Client: The target is a polymerase beta nucleotidyltransferase domain-containing protein from Nitrospirota.

Target sequence: MDSCDTLIEEIKKLLSPREEIILAYLFGSFSKGIPSSRSDIDIAVLIQEGISEEEYPYGYRSELLTYLIKGLRTNRIDLVILNDASPFLKFQVLRHGKIILSKSENIRIDFQVKVITRYNDVKRLIDIQHRYLSERLKNGTYGKR

Starting minibinder: QPLSPEVESAYLMLVEDAVLDFRQSPENFEGAVEFIFEDYGISPEQFLALFMELERRNPNRAFYARVRRVLERFIRRYERRQ

Predicted structure:
């Protein structure tokens, strides 16, 4: 078992007891579209809706990050909450990530379809119009009032 | 030729979506920005111009000023790696 599979199993053990976590991924540092230097362990989670603020007085992300730091015995962790992440981070996680945990295959598939569809729709528009944007920016149209 | 309203909105929405990642961390924002540069082929200059237009349209000046400082610093680092 390589070190990546061992890490996935450790994270899965930590996350499985948490009822609110539906999906979890291990993904690389953002080296192919994200700053390359910040952390060694990149974790993304999709959580169920309806989490009470009273359960997480310092914020859900902060509490989950603290929990993972203690469980993995390192502070070199970057955590993405997929519910509030941009389409770009979601797509990166799907493209380069490995599944750690899936508690519902229906939710996993729906998430994947929505993220990939959004990415493709936007990319098609951008590829078609890229030349015209370059010309407007070069002429200063967006930099003027 | 002017951009259609749909395309202009898509470009600004790209930038707005990247800004959402800043709310989790500046590192997530930088990652989204780098992805946009490399995967969508939007140059740092193009991105910054779109960001400034988004900033101009939004009333939360202090938040956007902070994001711009991080963006400008990241762009300098990114361009040195090129």
């Amino acid at each position: 078992m390589d070190s990546c599979d061992t890490l996935i199993e450790e994270i899965k053990k930590l996350l499985s007891p948490r009822e609110e976590i539906i999906l979890a991924y291990l993904f690389g540092s953002f080296s192919k579209g994200i700053p390359s230097s910040r952390s060694d362990i990149d974790i993304a989670v999709l959580i169920q809706e309806g989490i009470s603020e009273e359960e997480y007085p310092y914020g859900y992300r902060s509490e989950l990050l603290t929990y993972l730091i203690k469980g993995l015995r390192t502070n070199r962790i970057d955590l993405v909450i997929l519910n509030d992440a941009s389409p770009f981070l979601k797509f990166q996680v799907l493209r380069h990530g490995k599944i750690i945990l899936s508690k519902s295959e229906n939710i996993r598939i729906d998430f994947q379809v929505k993220v990939i569809t959004r990415y493709n729709d936007v990319k098609r528009l951008i590829d078609i119009q890229h030349r015209y944007l370059s010309e407007r920016l070069k002429n200063g149209t967006y930099g003027k009032r | 030729q002017p951009l259609s309203p749909e395309v202009e909105s898509a470009y600004l929405m790209l930038v707005e979506d990247a800004v959402l990642d800043f709310r989790q961390s500046p590192e997530n924002f930088e990652g989204a920005v780098e992805f946009i540069f490399e995967d969508y082929g939007i140059s740092p200059e193009q991105f910054l111009a779109l960001f400034m237009e988004l900033e101009r349209r939004n009333p939360n000046r202090a938040f956007y000023a902070r994001v711009r400082r991080v963006l400008e610093r990241f762009i300098r680092r990114y361009e040195r790696r090129q």

Consultant: All structures and binding outcomes here are computed predictions, not laboratory measurements.

Client: What does L3W+E30D do to the binder?

Consultant: It ranks worse than the start, which remains the working design. Originally, the binder's loop residue L3 rests against target Y132, and E30, in helix 2, forms a salt bridge with target R38. Tryptophan adds bulk and aspartate shortens the acid's reach, but the variant cannot be placed reliably, so the cause is unclear.

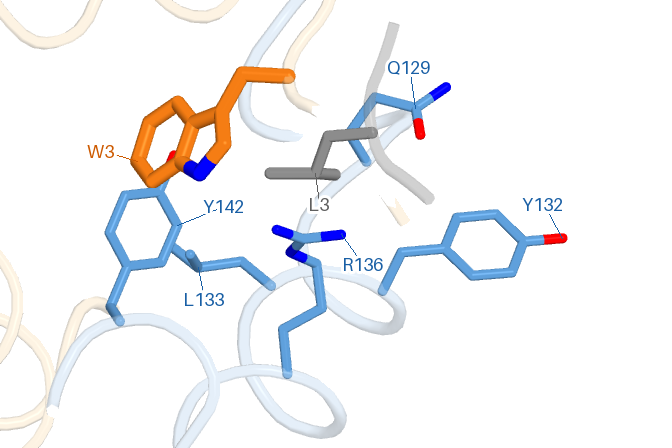
L3W, overlaid on the earlier pose near target Y132 and Y142, with the old side chain gray, the new one orange and target residues blue. Dashes in these pictures mark polar contacts in a single prediction; only those that persist from model to model count as bonds in the text.

Client: What about A18M, in helix 1?

Consultant: The edit is predicted to weaken binding. The binder's alanine only grazes target S86 and F88, and with methionine the complex has no dependable pose. There may be too little room for a longer side chain.

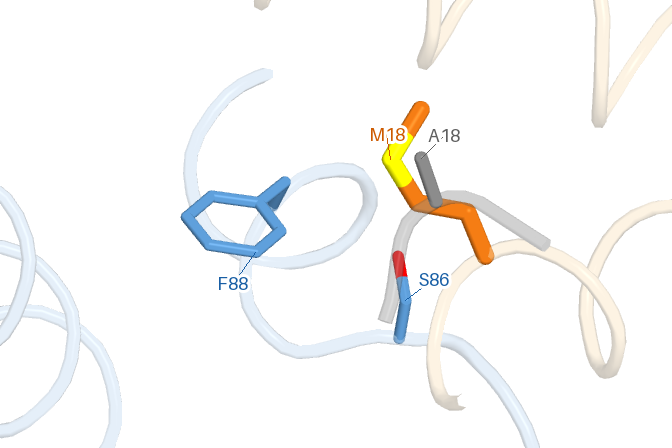
A18M beside target S86 and F88.

Client: And I36V+E53K?

Consultant: The ranking is essentially unchanged, so the working design stays. In binder helix 2, the smaller valine still meets target F88, as isoleucine does. In helix 3, E53K gives up a contact with target Y142, which suggests that contact matters little.

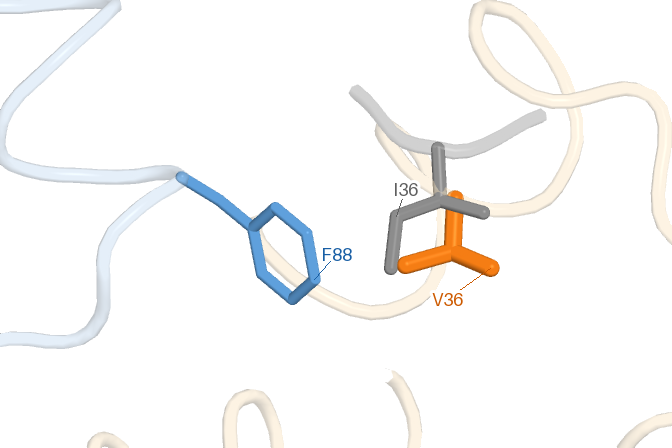
I36V next to target F88.

Client: How does E27L+I36E fare?

Consultant: It ranks worse. Binder E27, in helix 2, lies against target R38, and I36 against F88, but the variant's placement is too uncertain to show new contacts. A charge beside the F88 ring could be costly, though E27L may also contribute.

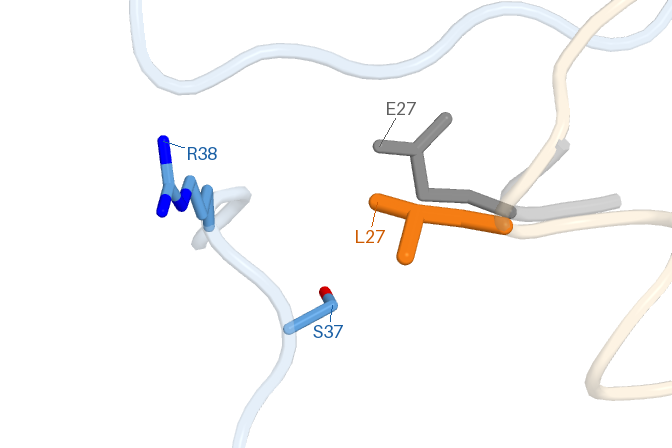
E27L near target S37 and R38.

Client: What happens with E27R?

Consultant: The modelled interface improves, and this becomes the working design. Where the binder's glutamate leans on target R38, arginine forms salt bridges with target D40 and D78. Pairing with these acids apparently outweighs having the positive R38 nearby.

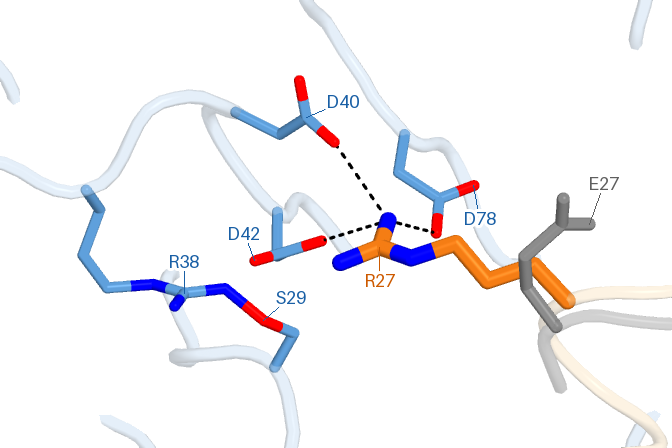
E27R among target R38, D40, D42 and D78.

Client: How about V7S+D21N, both in helix 1?

Consultant: The pair is predicted to diminish binding sharply. Binder V7 touches target L125 and Q129, while serine keeps Q129 and hydrogen-bonds to it. Binder D21 hydrogen-bonds to both the side chain and backbone of target S86, but asparagine loses the backbone bond. A carboxylate is the better acceptor for a backbone NH, which may explain the drop, though the edits are not separated.

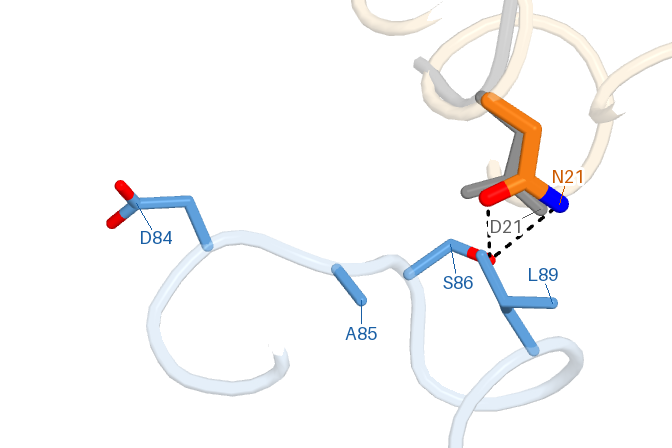
D21N beside target S86 and L89.

Client: What comes of F35M+D39L, in helix 2?

Consultant: This design ranks far worse. Binder F35 nestles among target F88, F91, Q92 and Y119, whereas methionine holds only F88 and Q92. Binder D39 makes a salt bridge with target R95 and a hydrogen bond to Y119, and leucine can make neither. Both the aromatic packing and the polar pairing suffer, so either could be responsible.

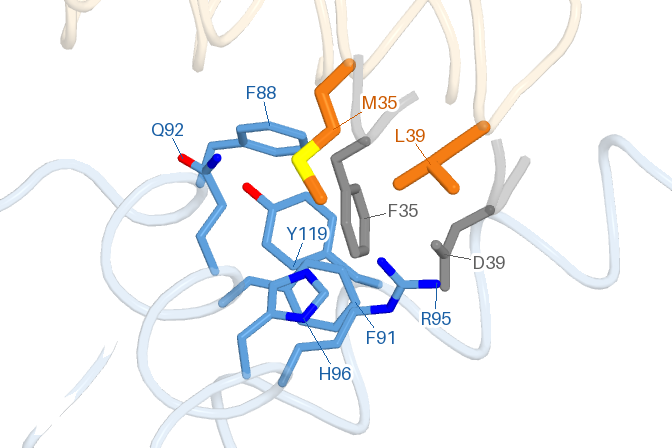
F35M+D39L with target F88, F91, Q92, R95 and Y119.

Client: And Q24R+F35L?

Consultant: The modelled interface deteriorates badly. Binder Q24, in helix 1, lies against target R61 and I81 and hydrogen-bonds to the I81 backbone. Arginine bonds to the target's D84 backbone instead, perhaps deflected by R61's like charge. Meanwhile, binder L35 retains only F88 of the phenylalanine's partners. Both losses may count.

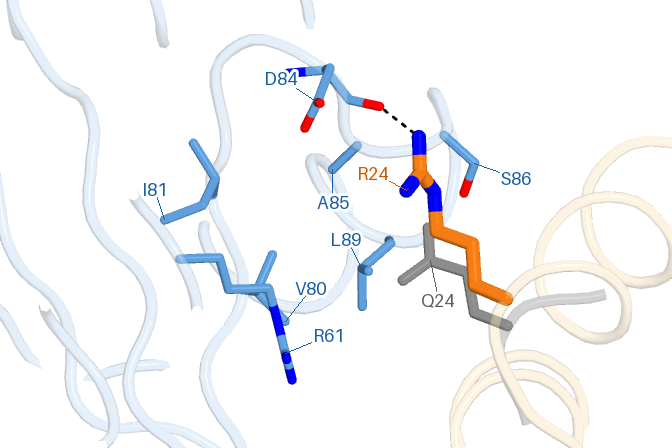
Q24R near target R61, I81 and D84.

Client: What does V7I+Y11V do in helix 1?

Consultant: It is predicted to weaken binding greatly. The binder's isoleucine keeps valine's contacts with target L125 and Q129. At position 11, tyrosine sits against target I126, which the short valine hardly reaches. That lost coverage is a plausible cause, although binder Q24 also slips off target R61.

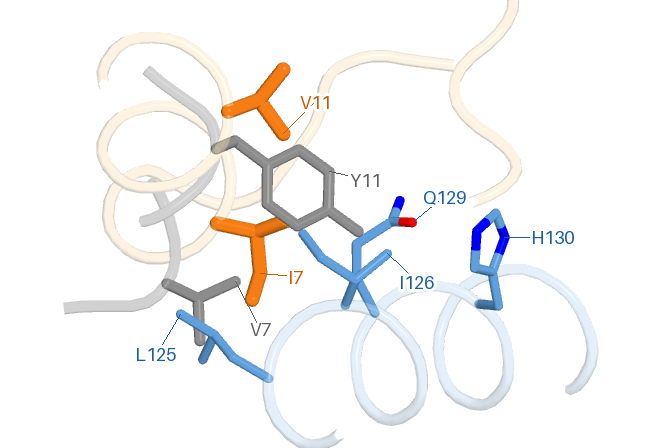
V7I+Y11V facing target L125, I126, Q129 and H130.

Client: How does N28S+A49E compare?

Consultant: It ranks below the working design. Binder N28, in helix 2, rests on target L89, while the shorter serine only brushes D78, V80 and L89. Position 49, in helix 3, has no lasting target contact either way. Looser packing at 28 may be the reason, but an indirect effect of A49E is possible.

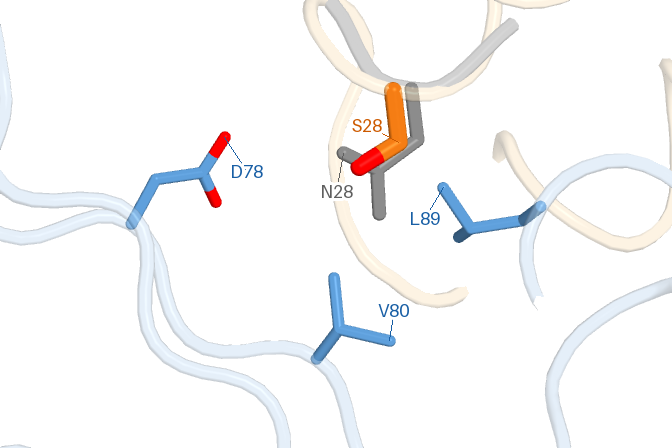
N28S near target D78, V80 and L89.

Client: What about R27F+N58H?

Consultant: Predicted binding diminishes. Phenylalanine cannot replace the binder arginine's salt bridges with target D40 and D78, and merely skims the target's I34 to R38 stretch. Binder loop position 58 stays clear of the target. The pose also shifts, taking binder L14 and D17 off target F88, consistent with R27 helping to hold the binder in place.

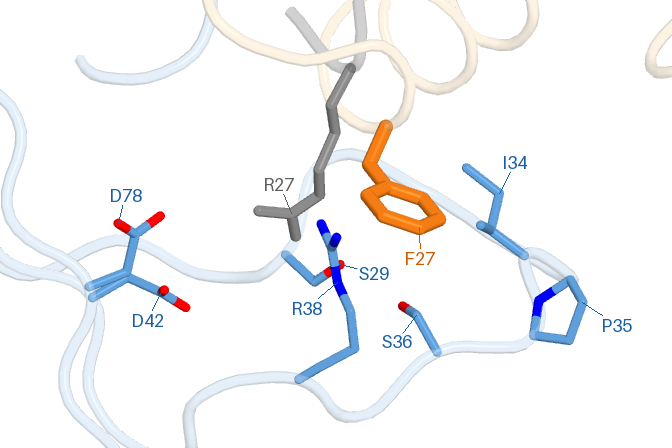
R27F with target I34, P35, S36, R38 and D78.

Client: And A10L+L50V?

Consultant: The pair is predicted to strengthen binding and joins E27R in the working design. In binder helix 1, A10 scarcely reaches target L125, whereas leucine settles against both L125 and I126. Neighbouring binder Y11 trades its I126 contact for a hydrogen bond to target H130. Position 50, in helix 3, has no consistent target contact before or after. Covering the hydrophobic patch is the likelier explanation, though A10L is not assessed alone.

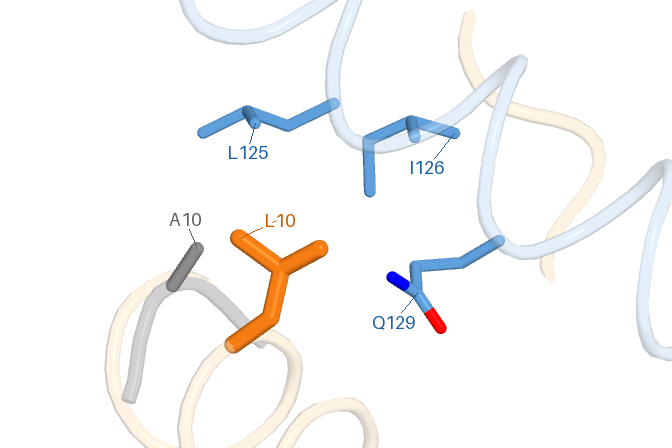
A10L against target L125, I126 and Q129.

Client: What does F35L do by itself?

Consultant: The design ranks worse. The binder's leucine keeps target F88 and Q92 but loses F91 and Y119. In this setting, the smaller side chain seems to underfill the aromatic pocket.

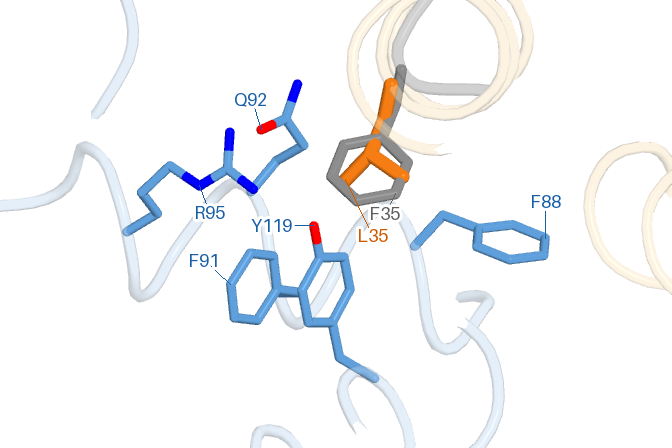
F35L among target F88, F91, Q92 and Y119.

Client: How about A18I?

Consultant: Predicted binding weakens markedly. Isoleucine presses on target F88 more than the binder's alanine does, but binder D17 loses its own F88 contact. New contacts elsewhere do not rescue the design. As with methionine, the extra bulk may crowd a tight spot.

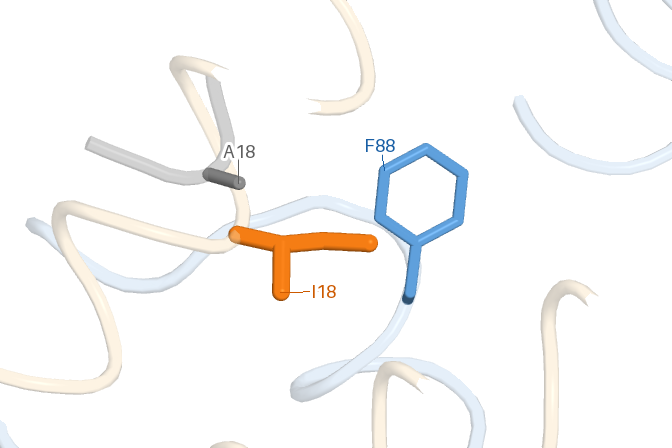
A18I beside target F88.

Client: What happens with A18W+G31I?

Consultant: The modelled interface deteriorates. The binder's tryptophan makes only glancing contact with target F88, I126 and Q129. In helix 2, G31 just grazes target F30, while isoleucine meets the polar D78. The pose shifts, and binder L10 and Y11 lose target I126 and H130, respectively. Crowding at 18 would fit the earlier designs, but G31I's share is unknown.

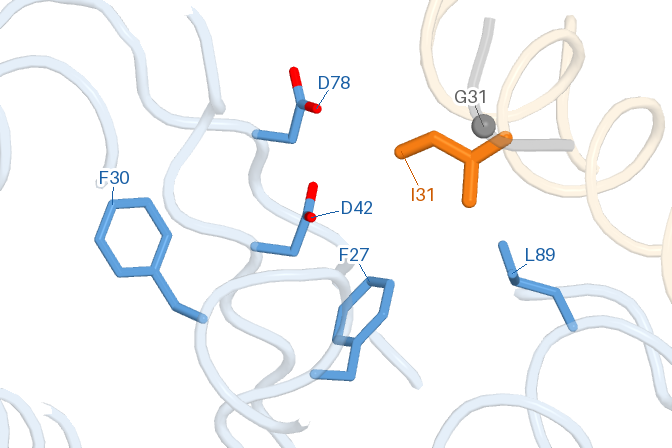
G31I near target F27, F30, D78 and L89.

Client: And G31L+F35L?

Consultant: This is predicted to boost binding, and both edits enter the working design. Binder L31 fills space that glycine leaves empty, contacting target F27, F30 and L89, while its backbone hydrogen-bonds to Q92. Binder L35 now reaches F88, F91, Q92 and Y119, as phenylalanine does. The gain comes despite losing the binder's D17 salt bridge to target R118 and its R27 bridge to D40. Since F35L alone ranks worse, G31L makes the difference, perhaps by seating helix 2 more snugly. Whether it would help with F35 retained is unknown.

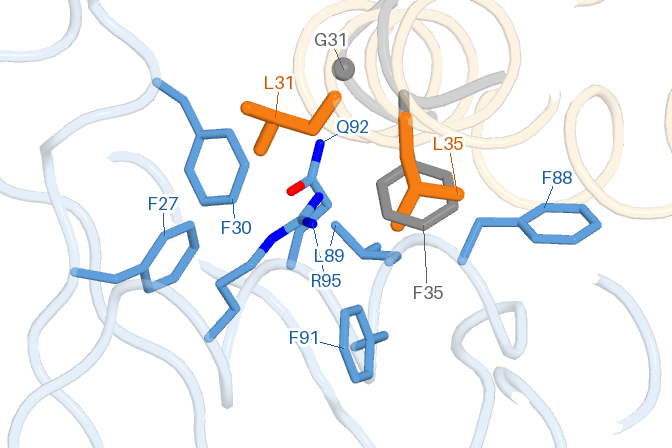
G31L+F35L among target F27, F30, F88, L89, F91 and Q92.

Client: Which design is best overall?

Consultant: That one, carrying A10L+E27R+G31L+F35L+L50V. It ranks far better than the start, and its interface is predicted with confidence.

Final sequence: QPLSPEVESLYLMLVEDAVLDFRQSPRNFELAVELIFEDYGISPEQFLAVFMELERRNPNRAFYARVRRVLERFIRRYERRQ

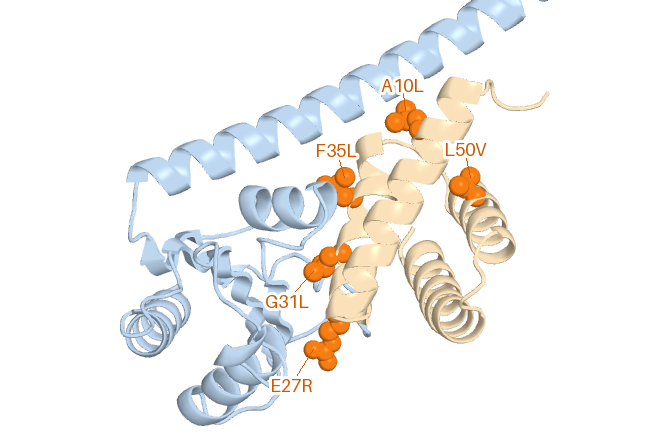
The final complex, with the target pale blue, the binder pale orange and side chains that differ from the start as orange spheres.

Client: So what does this target want from a binder?

Consultant: The predictions favor hydrophobic coverage around target F88, supplied by binder L14, L35, I36 and Y40, with valine apparently tolerated at 36. They also favor leucine at binder 31, against target F27, F30 and L89, and probably at 10, against L125 and I126. Binder 35 needs to fill its aromatic pocket, which phenylalanine does, and leucine does only alongside L31.

Around that core, they favor arginine at binder 27, near the target's acidic D78. They also support keeping binder D21 for target S86, Q24 for the I81 backbone, N28 for L89, D39 for R95 and Y119, and a large residue at 11, although that evidence comes from paired edits.

Avoid enlarging binder A18, and be wary of putting charge against target F88 or swapping the polar anchors for hydrophobic side chains. Added bulk appears to help where it fills a hydrophobic gap without disturbing the rest of the fit.